Engineer: The site features a phenylalanine on a target loop, just ahead of a strand that pairs with our 72-residue minibinder. The target is a GNAT family acetyltransferase from Coprococcus.

Target sequence: MKGNTNKFMKIHEITPKDYTDLHRLYCQLEDDWTSDIQDMIRVLEEVKDDPHYHLVGIFDDADKLAGTITLSKCLDLTAKARFYYSLENLVIDENYRQQGYGQALMQYVEDYVRRHNGRYVNLTSSIHRTDAHEFYYRIGFPRNYTVGFKKNVVDD

Starting binder: MDDEVERLTRSMTAEQKDKFIERLEKSIALPGYVVINFKAVGVGPITVYVATKEEARDLLAWAKELRAEADQ

Analyst: That is the target's F8. The structures and binding effects here are all model predictions, so experiments might show something different. Each design is compared with the template, meaning the best binder so far.

Engineer: Give me a call on T47V in the binder: keep, cut, or indifferent?

Analyst: Cut; predicted binding worsens. T47 sits in a binder loop and rests against the target's K10. Valine swaps its hydroxyl for a methyl group, but this design has no reliable modelled placement on the target, so contacts cannot explain the loss.

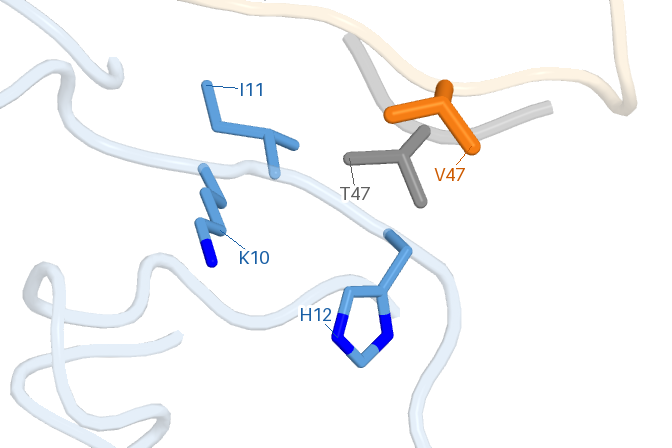
T47V, laid onto the earlier design's pose, with the old side chain in gray, the new one in orange and target residues K10, I11 and H12 in blue. In every panel, a dashed line is a polar contact in that particular model; a bond that most other predictions lack is treated as absent in the text.

Engineer: Does V48S bring about stronger binding than the template's?

Analyst: Yes, stronger binding is predicted, and this becomes the template. On the binder's second strand, serine keeps valine's backbone hydrogen bond to the target's I11 and its contact with Y108. Elsewhere, binder N37 gains a hydrogen bond to target D111, and binder R23 no longer lies near the similarly charged target R115. The benefit may come from those indirect changes.

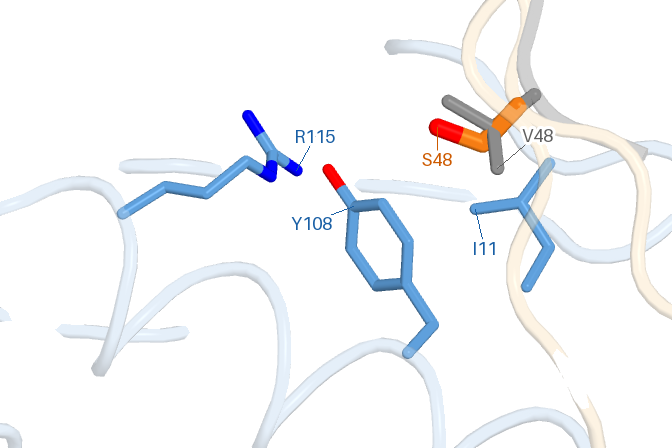
V48S with target residues I11, Y108 and R115.

Engineer: Suppose E55Y were introduced. What would happen to binding?

Analyst: It would probably weaken. In the binder's third helix, tyrosine touches the target's F8 as glutamate does, and binder T52 gains packing and a backbone hydrogen bond with target K7. However, binder I36 and A51 both leave F8, and N37 loses its bond to target D111. The bulky ring may disturb the fit around F8.

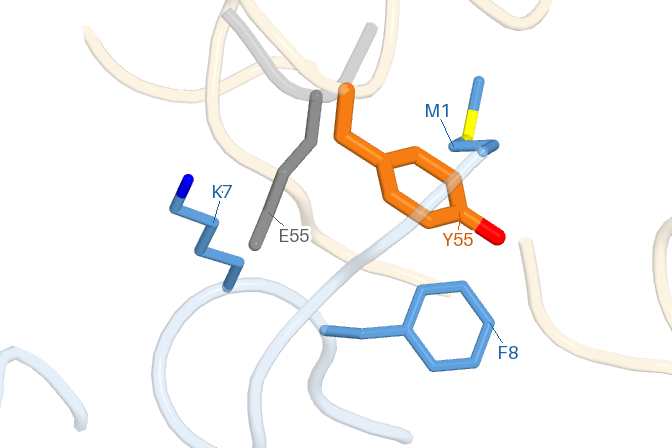
E55Y with target residues M1, K7 and F8.

Engineer: Your call on L30R: keep, cut, or indifferent?

Analyst: Indifferent; predicted binding is flat, so L30 stays. This loop leucine only grazes the target's R114. Arginine makes fuller contact but brings positive charges together, and the bond from binder N37 to target D111 is lost. The gain and the costs may cancel.

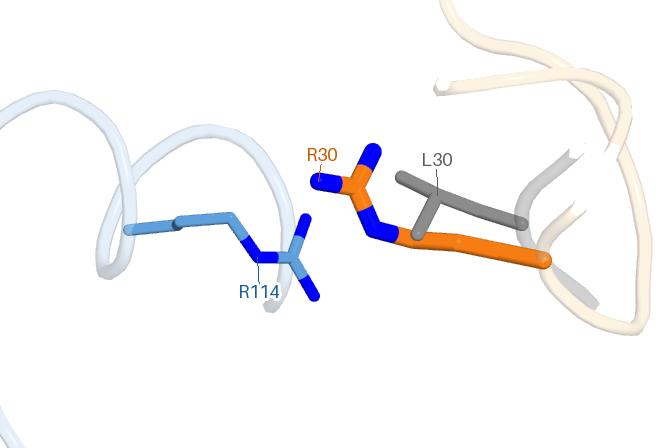
L30R with target residue R114.

Engineer: Does Y49N give stronger binding than the template?

Analyst: No, predicted binding weakens sharply. Y49, on the second strand, lies against the target's F8 and K10, while the asparagine design cannot be placed with confidence. A small amide probably cannot replace a broad ring that covers both a phenylalanine and a lysine's carbon chain.

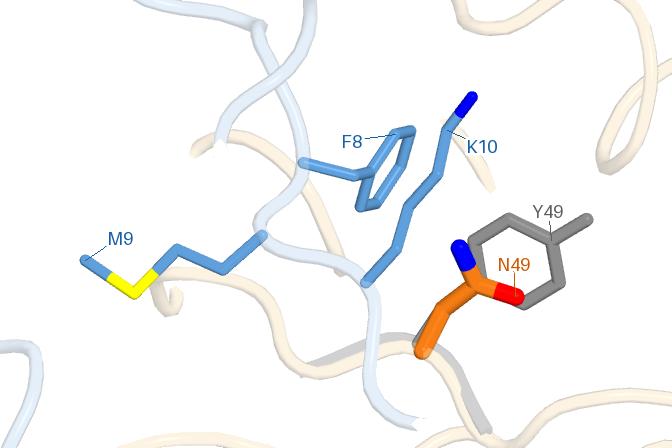
Y49N with target residues F8, M9 and K10.

Engineer: Suppose the binder carried Y33E. What then?

Analyst: Binding would probably weaken. In the template, this loop tyrosine leans on Q103, A104 and Q107 of a target helix, and its backbone hydrogen-bonds to Q107. Glutamate keeps only that bond. Binder N37 also loses target D111, and binder V50 loses target I11. A charged side chain seems a poor cover for this stretch of helix.

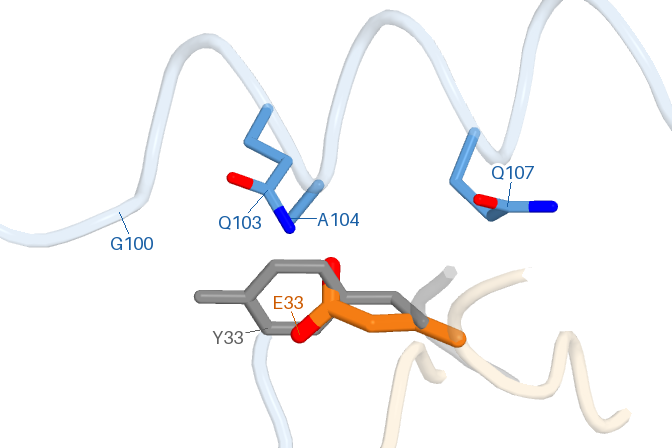
Y33E with target residues G100, Q103, A104 and Q107.

Engineer: And Y33L at the same position: keep, cut, or indifferent?

Analyst: Keep; predicted binding improves, and L33 joins S48 in the template. Leucine preserves the packing against target Q103, A104 and Q107, along with the backbone bond, though binder V50 slips off target I11. No new contact explains the gain, but a compact nonpolar side chain may fit this surface more comfortably than the ring.

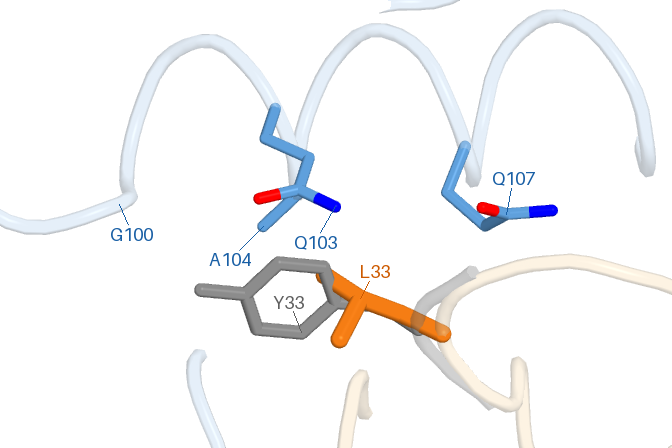
Y33L with target residues G100, Q103, A104 and Q107.

Engineer: Does E55N strengthen binding over that template?

Analyst: Yes, the prediction is stronger binding, so N55 is carried forward. E55 here touches the target's N6 and F8 and hydrogen-bonds to the backbone of K7, whereas asparagine simply rests against K7. Those contacts do not account for an improvement. Given the tyrosine result, a shorter side chain may suit this spot, since removing the charge is not enough.

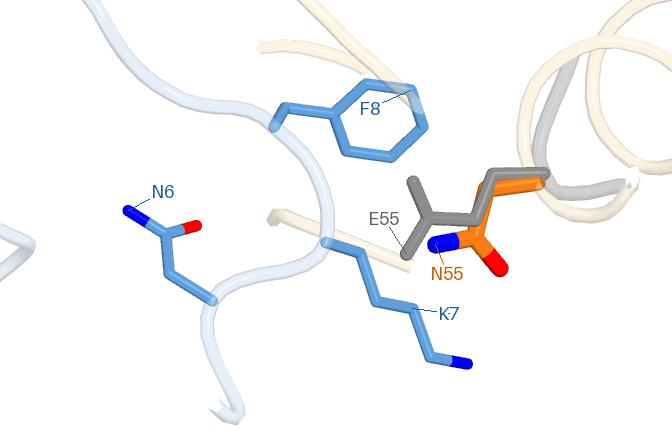
E55N with target residues N6, K7 and F8.

Engineer: What would happen if V35N were introduced?

Analyst: Binding would likely be far weaker. V35, on the first strand, nestles against the target's Q107 and D111, while asparagine only skims Q107 and Y108. The binder shifts, with its V50 reaching target I11 and its N55 leaving target K7. A polar amide probably pays to shed water here and gets little in return.

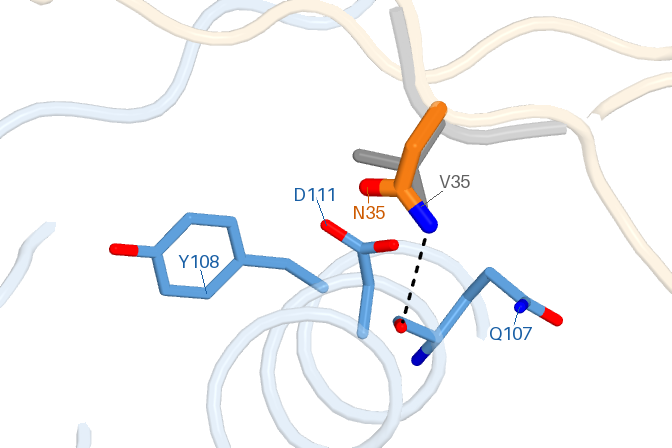
V35N with target residues Q107, Y108 and D111.

Engineer: Give me a call on L30V.

Analyst: Indifferent; modelled binding is about level, and the template stands. Leucine brushes the target's R114, and valine brushes Q107 and R114. Together with the arginine design, this suggests a peripheral position that contributes little.

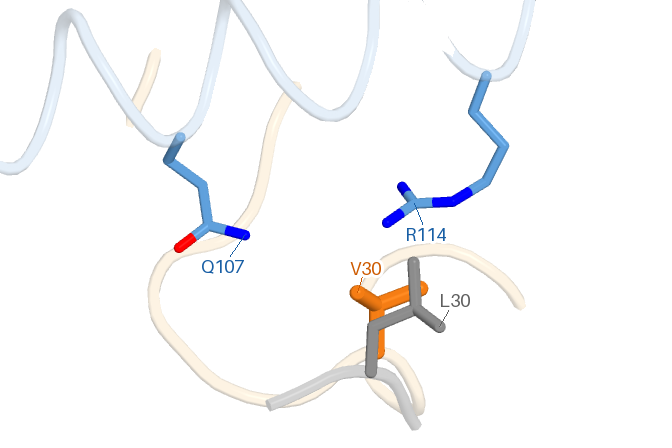
L30V with target residues Q107 and R114.

Engineer: Does V50I bring about stronger binding?

Analyst: No; predicted binding roughly matches the template, which keeps V50. Both residues pair their second-strand backbone with the target's M9 and touch A104. Isoleucine also reaches target I11, while binder L33 meets target M1 and binder N55 hydrogen-bonds to the backbone of target K7. There seems to be room for the extra carbon, but added contacts need not bring a benefit.

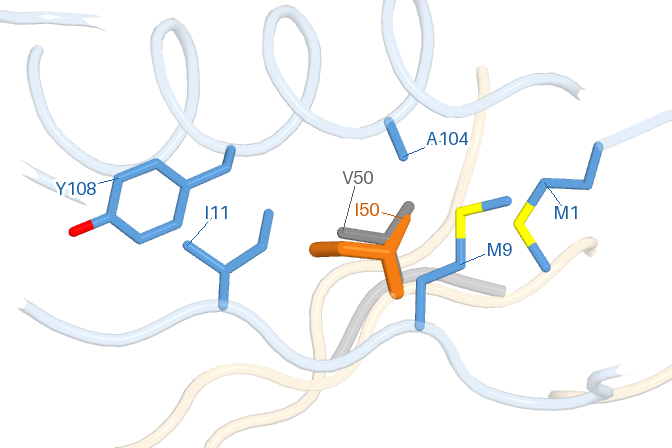
V50I with target residues M1, M9, I11, A104 and Y108.

Engineer: Suppose the substitution were V35Q. How would binding respond?

Analyst: It would probably fall steeply. Glutamine trades valine's packing against target Q107 and D111 for a hydrogen bond to the backbone of A104. Binder V50 gains target I11, but binder L33 loses its packing against target Q103 and Q107. Both amides fare badly, which suggests that a small nonpolar side chain seats this region against the helix.

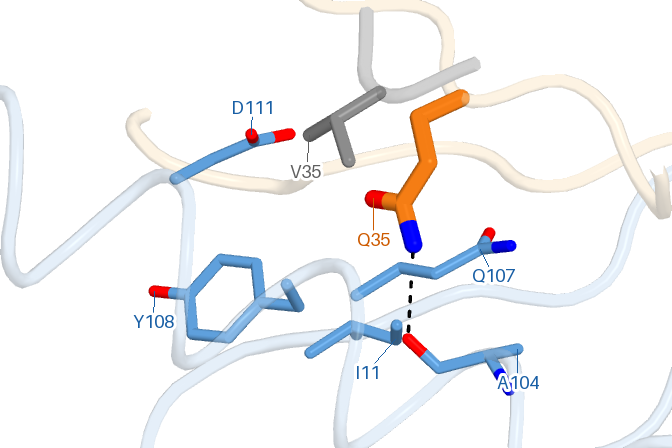
V35Q with target residues I11, A104, Q107, Y108 and D111.

Engineer: Keep, cut, or indifferent on A51V?

Analyst: Cut; computed binding worsens. Either residue touches the target's F8 from the second strand, but with valine, binder I36 loses its own contact with that ring. Binder V35 does gain target Y108. The larger side chain may crowd the group that surrounds F8.

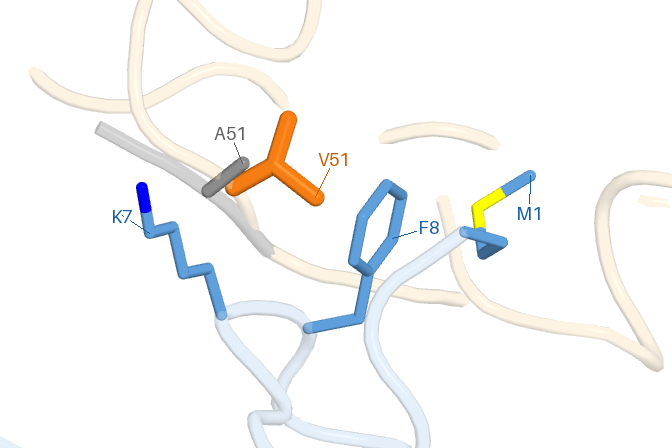
A51V with target residues M1, K7 and F8.

Engineer: Does N37V improve on the template's binding?

Analyst: No, binding is predicted to weaken. This loop asparagine hydrogen-bonds to the target's D111. Valine has no side-chain donor and hardly reaches that aspartate. Binder L33 picks up target M1, but this apparently does not make up for losing a polar partner beside the carboxylate.

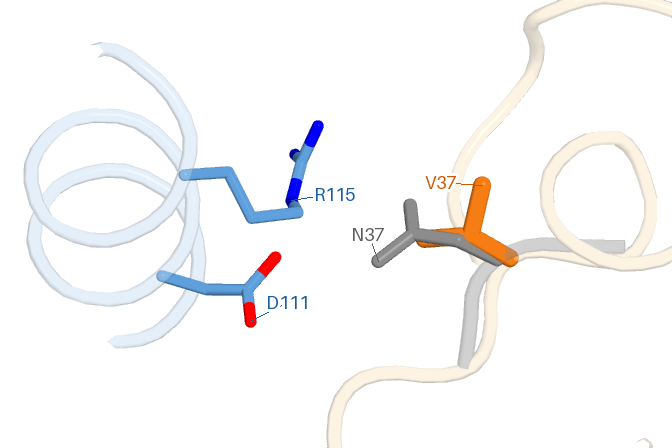
N37V with target residues D111 and R115.

Engineer: Suppose I46D were introduced into the binder. What would happen?

Analyst: Binding would likely improve, and D46 enters the template. Both isoleucine and aspartate make only glancing contact with the target's H12 from this loop, so contacts leave the gain unexplained. An acid may suit the edge of a site containing K10 and H12, though that is conjecture.

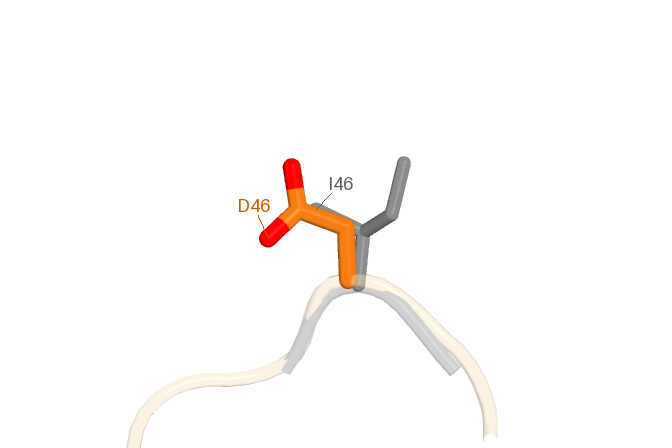
I46D, with no target residue close enough to be drawn.

Engineer: What is your call on T47I?

Analyst: Indifferent; predicted binding hardly moves, so T47 stays. Both threonine and isoleucine lie against the target's K10 and H12. The hydroxyl therefore looks dispensable in this template, which cautions against blaming its loss for the valine result in the starting binder.

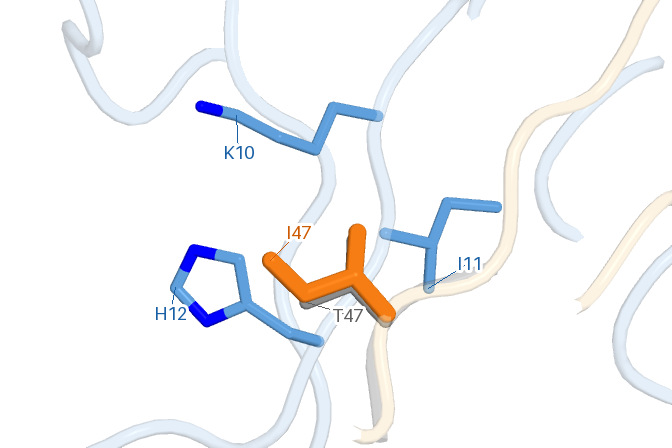
T47I with target residues K10, I11 and H12.

Engineer: Which design ranks highest overall?

Analyst: The one carrying Y33L, I46D, V48S and E55N. Its predicted binding is far better than the starting binder's, and its interface is modelled with confidence.

Its sequence: MDDEVERLTRSMTAEQKDKFIERLEKSIALPGLVVINFKAVGVGPDTSYVATKENARDLLAWAKELRAEADQ

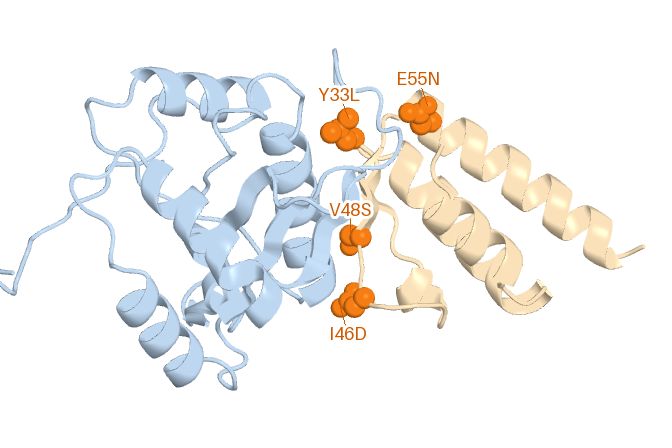
The whole final complex, with the target in pale blue, the binder in pale orange and the side chains that differ from the start as orange spheres.

Engineer: So what does this target want from a binder?

Analyst: The predictions favor a binder strand whose backbone pairs with target I11 and M9 through positions 48 and 50, with serine preferred to valine at 48 and either valine or isoleucine at 50. They also favor a close fit around target F8, supplied by binder D2, V5, I36, Y49, A51 and L59. Within that group, 49 appears to need its aromatic ring and 51 to stay small, while nearby 55 does best as asparagine.

Against the target helix, they favor compact nonpolar binder residues, L33 and V35, with N37 offering a hydrogen bond to target D111. At the margins, aspartate is preferred to isoleucine at 46, and position 30 is tolerant. They argue against amides at 35 and asparagine at 49 above all, and also against glutamate at 33, valine at 37, added bulk at 51 or 55 and, with less structural certainty, valine at 47.